Target, a putative Ycf64-like monothiol glutaredoxin from Hypnea: MQKNFNTTIETLIKQYPIVLFIKGDKYSQKCNFSKQAVDILNKFNIEYHTINVLNNKKLKDQLKIHSQWPTIPQLYINQEFIGGTDIIINLYKTLKLHEILEVHVNS

Starting binder, a nanobody (VHH): QVQLVESGGGLVQAGGSLRLSCAASGSGVSIAVMGWYRQAPGKQRELVAAISSDGDTLYADSVKGRFTLSRDNAKNTVYLQMNSLKPEDTAVYYCNVRLYPEYWGQGTQVTVSS

Co-folded model of the target and the binder:
């Protein structure tokens, strides 16, 4: 009985201020895009939660519908969808990711 | 910073076809997710199709099998091939470039007569 998977995603992104949906886990990523996203977040010495989409195909498909974004990884901060790996890299290089994370750290 | 040029809208009879195009220019467009949304009068804007820089696609259920989204990365241009058009497809179609923040086109009218 898997109903209202959008509610499940909403619950997860409310429960954790920073959520990264990846292929694999925080210590063993299964694809290069997931590894790059984790590597960037690890530079900030912050707490964040990872969710492995490989364990749940329905979750992976529903994330794409929820964010209207066709790929994994997906980063959420304070319930806002930020982007995938290439967006995370761009925000990091332009120091904008620091600004976004500053709100979380200082609150 | 990001500029979008949309083309290809118009009037067509039911069962017909149209091809929309959207050329993007500016910083970061090569890594963006690009796609099309549509909005009919009195309704909310809804996703039609999206495509990543690597070619991964996402389609609304209402258009699967009828619409095809493709991307020419050399030109940062996406094309929406709309086949087997129905009156329910009548809407303003907006090109979307998803960076943080995202960018929107001016919209192009598609009208499907019965």
């Amino acid at each position: 009985m898997q109903k209202n998977f959008n509610t499940t995603i909403e619950t997860l992104i409310k429960q954790y201020p920073i959520v990264l949906f990846i292929k694999g886990d925080k210590y063993s990523q299964k694809c290069n895009f997931s590894k790059q996203a984790v590597d960037i977040l690890n530079k900030f010495n912050i707490e964040y939660h990872t969710i492995n989409v490989l364990n749940n195909k329905k979750l992976k498909d529903q994330l794409k519908i929820h964010s209207q974004w066709p790929t994994i990884p997906q980063l959420y901060i304070n319930q806002e969808f930020i982007g995938g790996t290439d967006i995370i890299i761009n925000l990091y290089k332009t120091l904008k990711l620091h600004e976004i994370l500053e709100v979380h750290v200082n609150s | 910073q990001v500029q979008l040029v949309e083309s290809g809208g118009g009037l067509v009879q039911a069962g017909g076809s149209l091809r929309l195009s959207c050329a993007a220019s500016g910083s970061g467009v090569s890594i963006a997710v690009m796609g099309w949304y549509r909005q009919a009068p009195g309704k909310q804007r809804e996703l039609v199709a999206a495509i990543s820089s690597d070619g991964d696609t996402l389609y609304a259920d209402s258009v699967k099998g009828r619409f095809t989204l493709s991307r020419d990365n050399a030109k940062n241009t996406v094309y929406l091939q709309m086949n087997s058009l129905k009156p329910e497809d009548t809407a303003v179609y907006y090109c979307n470039v998803r960076l943080y923040p995202e960018y929107w086109g001016q919209g192009t009218q598609v009208t499907v007569s019965s």

Residues were numbered sequentially along each chain, not by an antibody scheme. The site on the target comprised the helical residues Lys64, Ser67, Asp86, Ile87, Asn90, Leu91 and Ile100, the strand residues Phe81 and Ile82, and a loop of Gln68, Trp69, Pro70 and Thr71. All structures and outcomes described here were computed from models of the interface, and none was measured.

Carrying D54G, the complex was predicted to be more stable than with the starting nanobody. Binder Asp54, in CDR2, had only grazed target Phe33, and glycine made no lasting contact. Removing a poorly paired charge or freeing the loop backbone may have helped, but the contacts did not establish a cause. The edit was carried forward.

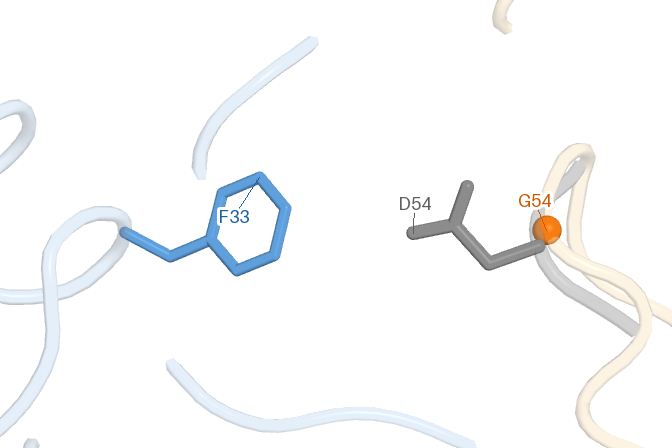
D54G is shown near target Phe33, with the old side chain in gray, the new residue in orange and the target in blue. The close-ups each come from a single predicted structure, whose polar contacts are dashed; the text counts only contacts that most of the models share.

The V33T mutant underperformed the best design so far in the model. Binder Val33, in CDR1, lay against target Trp69 and Pro70. Threonine kept both contacts, and binder Ser53 gained a hydrogen bond to target Asp86. Threonine has nearly the shape of valine but trades a methyl for a hydroxyl, which was probably a poorer partner for these two largely nonpolar rings. Valine was retained.

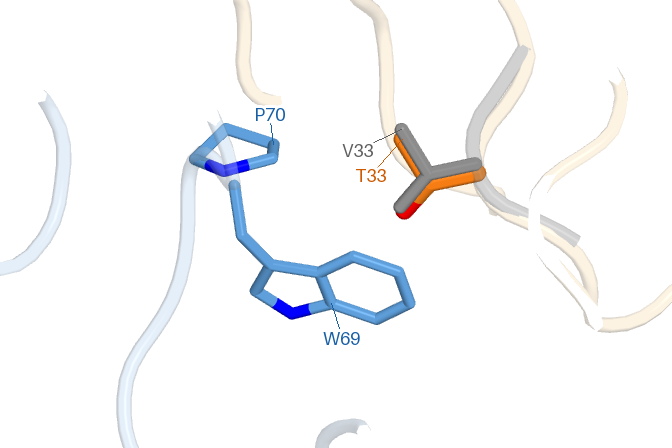
V33T is shown with target Trp69 and Pro70.

According to the structural model, S52Y greatly decreased binding. Binder Ser52, in CDR2, had sat at the fringe of target Pro70 and Thr71, and the mutant could not be placed reliably on the target. The gap beside this loop may have been too narrow for an aromatic ring, and serine stayed.

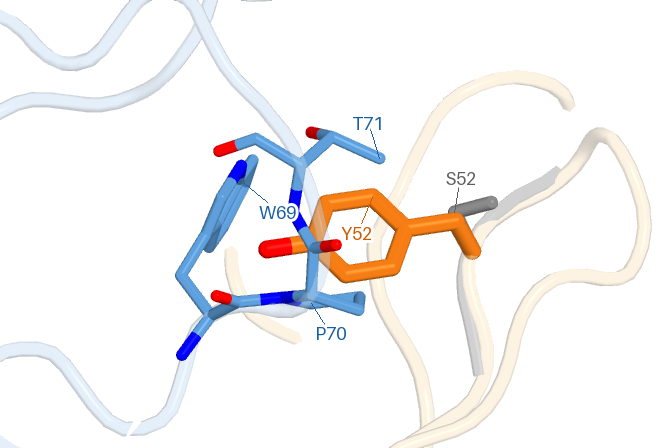
S52Y is overlaid on the earlier design's pose, with target Trp69, Pro70 and Thr71.

After L58I, the predicted affinity was much lower. Binder Leu58, in CDR2, had rested against target Lys64, Gln68 and Pro70. Isoleucine kept the latter two but exchanged Lys64 for Trp69. Because the isomers are similarly hydrophobic, shape was the likely cause: branching closer to the backbone may have prevented the side chain from reaching along Lys64. Leucine was kept.

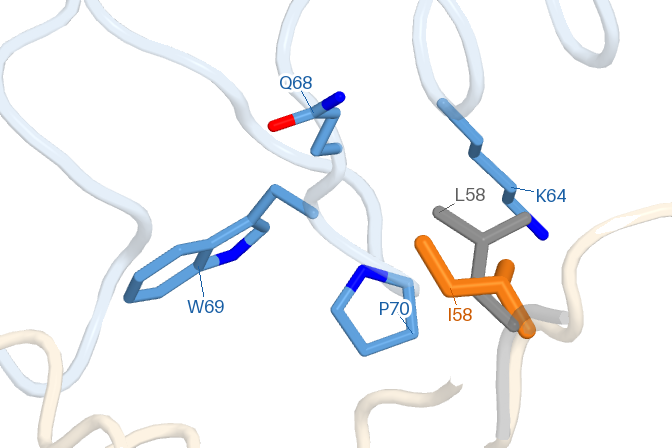
L58I is shown with target Lys64, Gln68, Trp69 and Pro70.

With Y100D, modelled binding dropped sharply. Binder Tyr100, in CDR3, had hydrogen-bonded to target Glu80 and lain against that residue, Ile82, Leu91 and Ile100. The aspartate mutant had no dependable binding geometry and was discarded. A short, negatively charged side chain would be expected to suit neither the hydrophobic patch nor the neighboring glutamate.

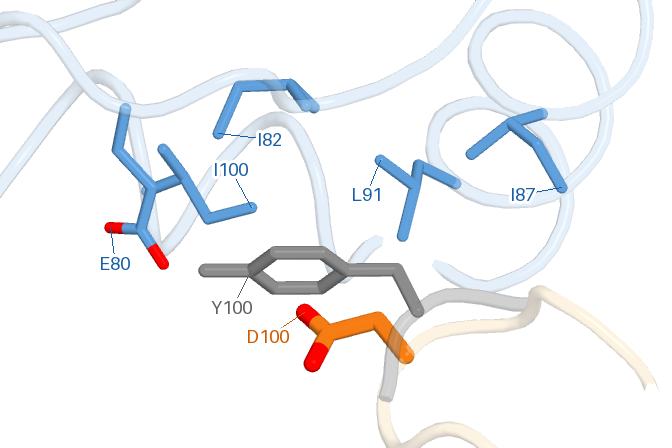
Y100D is shown with target Glu80, Ile82, Ile87, Leu91 and Ile100.

V33W was predicted to be strongly unfavorable. The contacts of binder Val33 with target Trp69 and Pro70 gave way to a complex whose arrangement was uncertain. Tryptophan supplies ample nonpolar surface, but probably could not fit a space suited to valine, and it was not adopted.

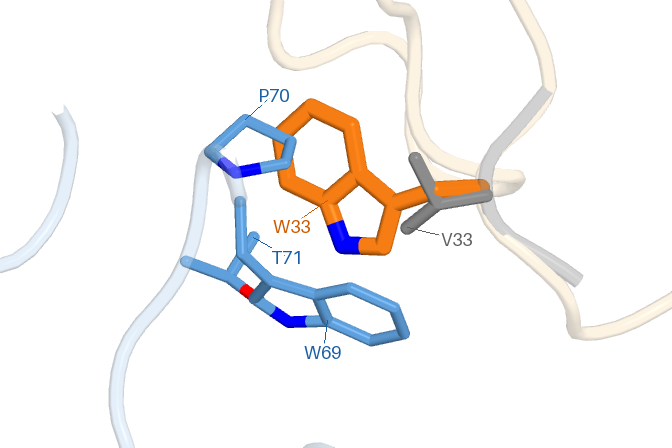
V33W is overlaid on the earlier design's pose, with target Trp69, Pro70 and Thr71.

Carrying A50V, the modelled complex appeared more stable than that of the best design so far. Binder Ala50, in CDR2, had only brushed target Gln68, whereas valine came lightly against both Gln68 and Pro70. The two added methyl groups plausibly filled spare room beside the target loop without crowding it. The edit joined D54G.

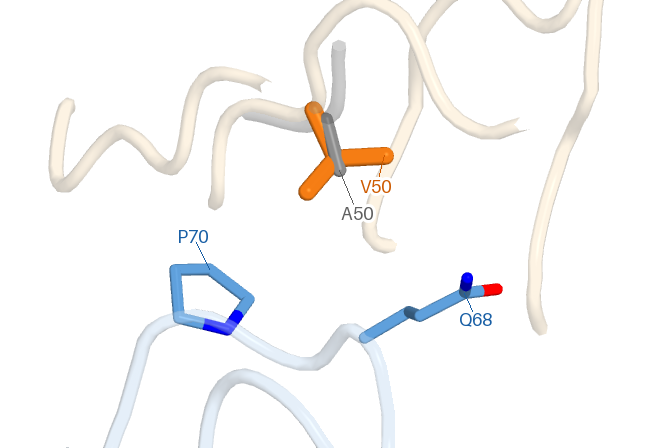
A50V is shown with target Gln68 and Pro70.

The R98M mutant fell far short of the best design so far in the prediction. Binder Arg98, in CDR3, had hydrogen-bonded to the backbone of target Ser67 and Gln68 while lying against Trp69 and Phe81. With methionine, the model did not settle on a trustworthy pose. Methionine is long and flexible but lacks the guanidinium group, suggesting that nonpolar contact could not replace the backbone hydrogen bonds. Arginine remained.

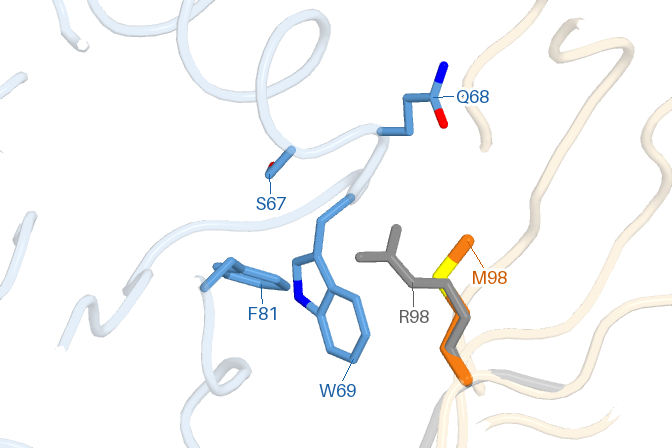
R98M is overlaid on the earlier design's pose, with target Ser67, Gln68, Trp69 and Phe81.

According to the model, V33I greatly weakened binding. Although isoleucine is only one carbon larger than valine, the mutant yielded no reliable placement against target Trp69 and Pro70 and was set aside. Together with the threonine and tryptophan results, this suggested that binder position 33 was tightly restricted in both polarity and size.

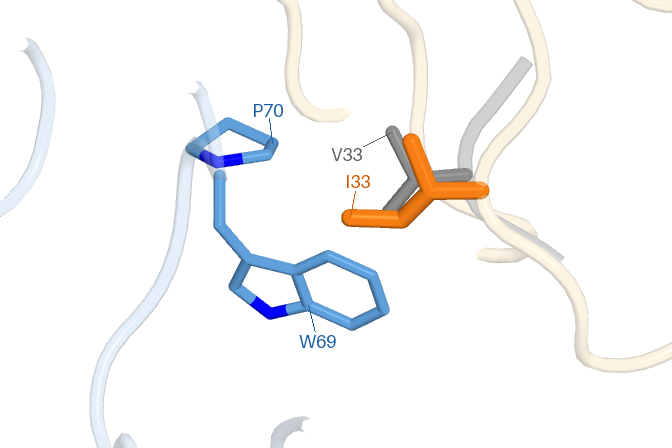
V33I is shown with target Trp69 and Pro70.

After Y100F, the computed affinity was lower. The phenylalanine on the binder still lay against target Ile82, Leu91 and Ile100, but both the hydrogen bond and the packing with Glu80 were lost. The ring thus seemed sufficient to occupy the hydrophobic patch, while the tyrosine hydroxyl added something further, not necessarily through Glu80. Tyrosine was retained.

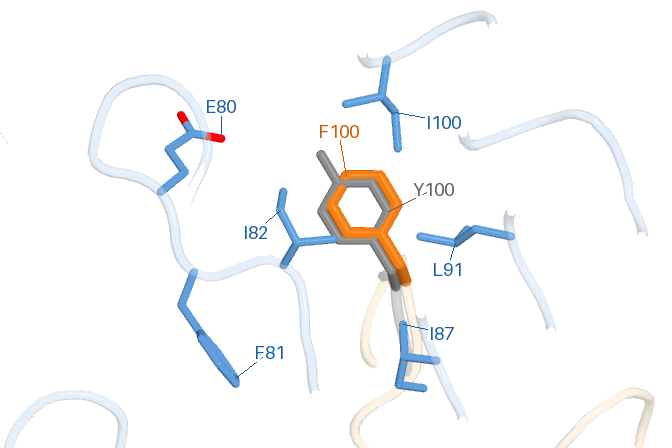
Y100F is shown with target Glu80, Phe81, Ile82, Ile87, Leu91 and Ile100.

With P101L, predicted binding rose. Neither proline nor leucine at this CDR3 position made a persistent contact with the target, and the changes appeared elsewhere. Binder Leu99 came to rest on target Ile87, and binder Val50 settled against target Pro70, while binder Tyr100 lost its hydrogen bond and packing with target Glu80. Releasing the backbone restraint of proline may have let CDR3 adopt a better nonpolar fit. The edit was kept alongside D54G and A50V.

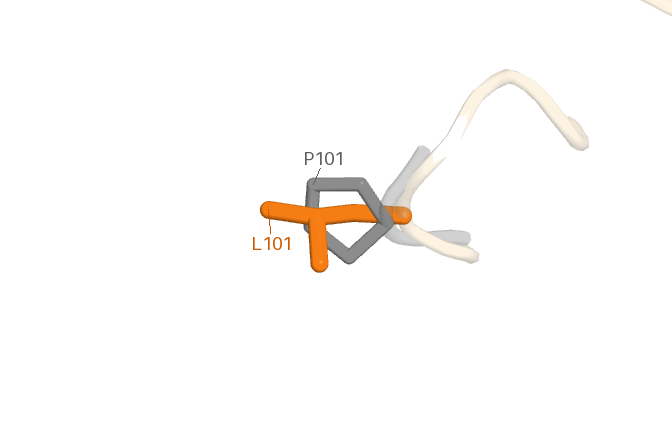
P101L is shown, with no target residue near enough to be drawn.

Y100N was highly unfavorable in the model. Binder Tyr100 by then contacted target Ile82, Leu91 and Ile100, and asparagine reached only Leu91. Since this residue is neutral, the result suggested that avoiding a charge was not enough and that the patch required a large, mostly nonpolar side chain. The mutant was discarded.

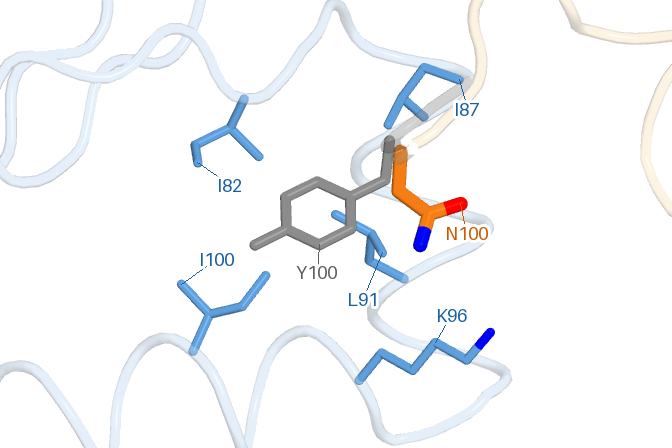
Y100N is shown with target Ile82, Ile87, Leu91, Lys96 and Ile100.

Carrying T57R, the predicted complex was about as stable as that of the best design so far. Threonine and arginine at this CDR2 position both made only glancing contact with target Pro70. The longer, charged side chain found no new partner and presumably faced solvent. The edit was not carried forward.

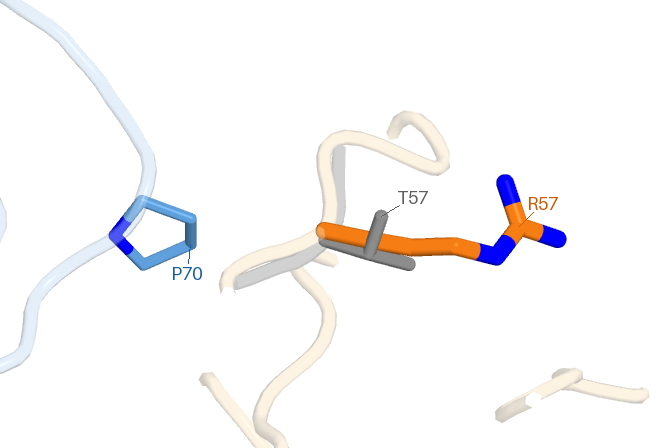
T57R is shown with target Pro70.

The D56E mutant roughly matched the best design so far in the model. Binder Asp56, in CDR2, lay against target Thr71, and glutamate did the same. The added methylene preserved the charge and brought no further interaction, so aspartate stayed.

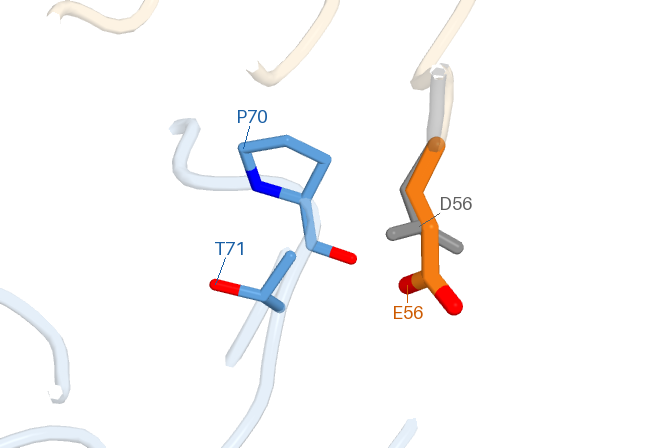
D56E is shown with target Pro70 and Thr71.

According to the model, Y100F, now made in the D54G/A50V/P101L background, greatly decreased binding. Tyrosine and phenylalanine on the binder both contacted target Ile82, Leu91 and Ile100, so the contacts did not explain the loss. The bond to target Glu80 was already absent from this background, which meant that it could not be the whole reason for the preference for tyrosine. The edit was again rejected.

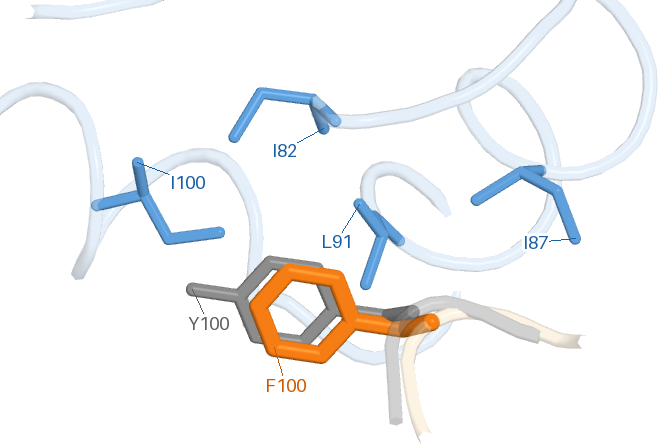
Y100F is shown with target Ile82, Ile87, Leu91 and Ile100.

After R98H, the expected affinity was far lower. Histidine preserved the contacts of binder Arg98 with target Trp69 and Phe81 but lost the hydrogen bonds to the backbone of Ser67 and Gln68. Its shorter, mostly uncharged side chain probably could not span that distance. As with methionine, this pointed to the backbone bonds as central to the role of arginine, which was kept.

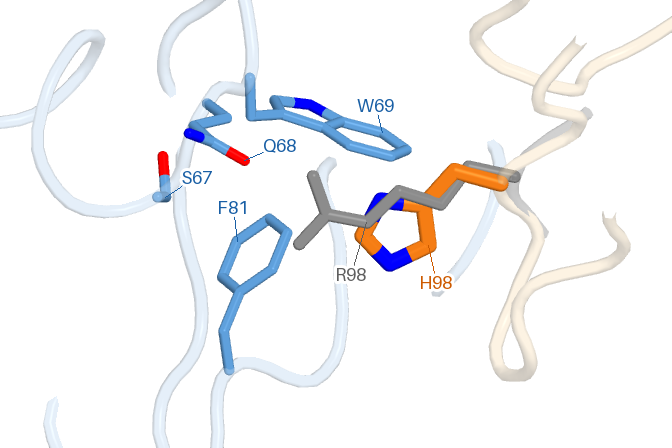
R98H is shown with target Ser67, Gln68, Trp69 and Phe81.

With D56S, modelled binding held about steady. Binder Asp56 had lain against target Thr71, whereas serine only skimmed Pro70 and Thr71. Neither the negative charge nor the closer contact appeared to matter much at this position, and the edit was not adopted.

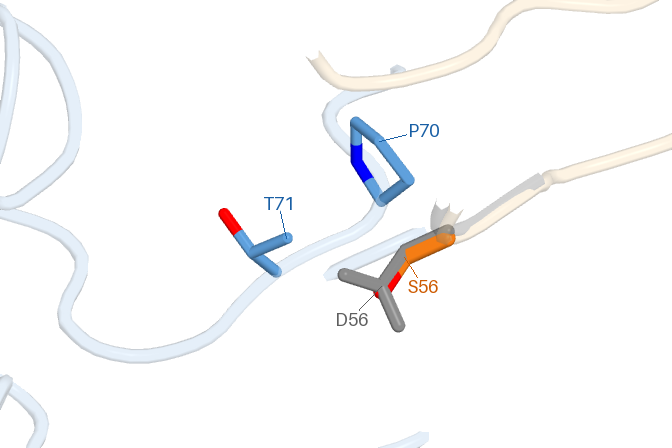
D56S is shown with target Pro70 and Thr71.

The best design overall was A50V/D54G/P101L, which had a confidently modelled interface and was predicted to bind far better than the starting nanobody.

Final sequence: QVQLVESGGGLVQAGGSLRLSCAASGSGVSIAVMGWYRQAPGKQRELVAVISSGGDTLYADSVKGRFTLSRDNAKNTVYLQMNSLKPEDTAVYYCNVRLYLEYWGQGTQVTVSS

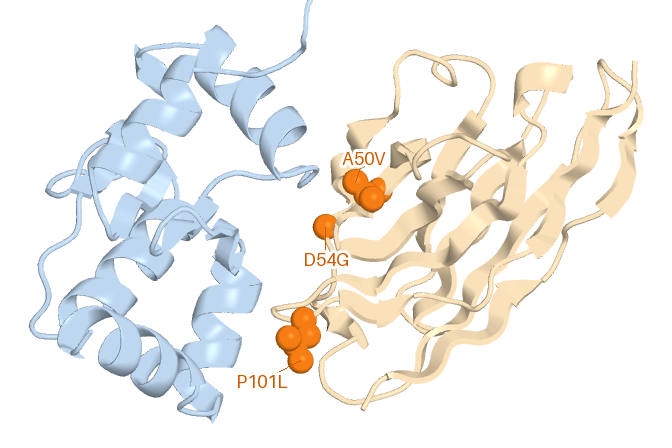
The final complex is shown with the target in pale blue, the binder in pale orange and the changed side chains as orange spheres.

Taken together, the predictions favored a close fit around the target loop from Gln68 to Pro70 and coverage of the adjacent hydrophobic patch. On the binder, this meant arginine at 98 to bond with the backbone of target Ser67 and Gln68, and tyrosine at 100 to cover target Ile82, Leu91 and Ile100. Valine at 33 and 50 and leucine at 58 supplied nonpolar side chains of suitable size around target Pro70. Binder Tyr37 and Leu47 met target Gln68, and binder Ile31 and Leu99 met target Ile87, although these four were not varied.

The models also favored glycine at binder position 54 and leucine over proline at 101, both without lasting target contact, and were indifferent to the edits tried at 56 and 57. They disfavored added bulk at 33 or 52, a polar residue at 33, branching near the backbone at 58, loss of the guanidinium at 98, and either a small polar residue or removal of the hydroxyl at 100.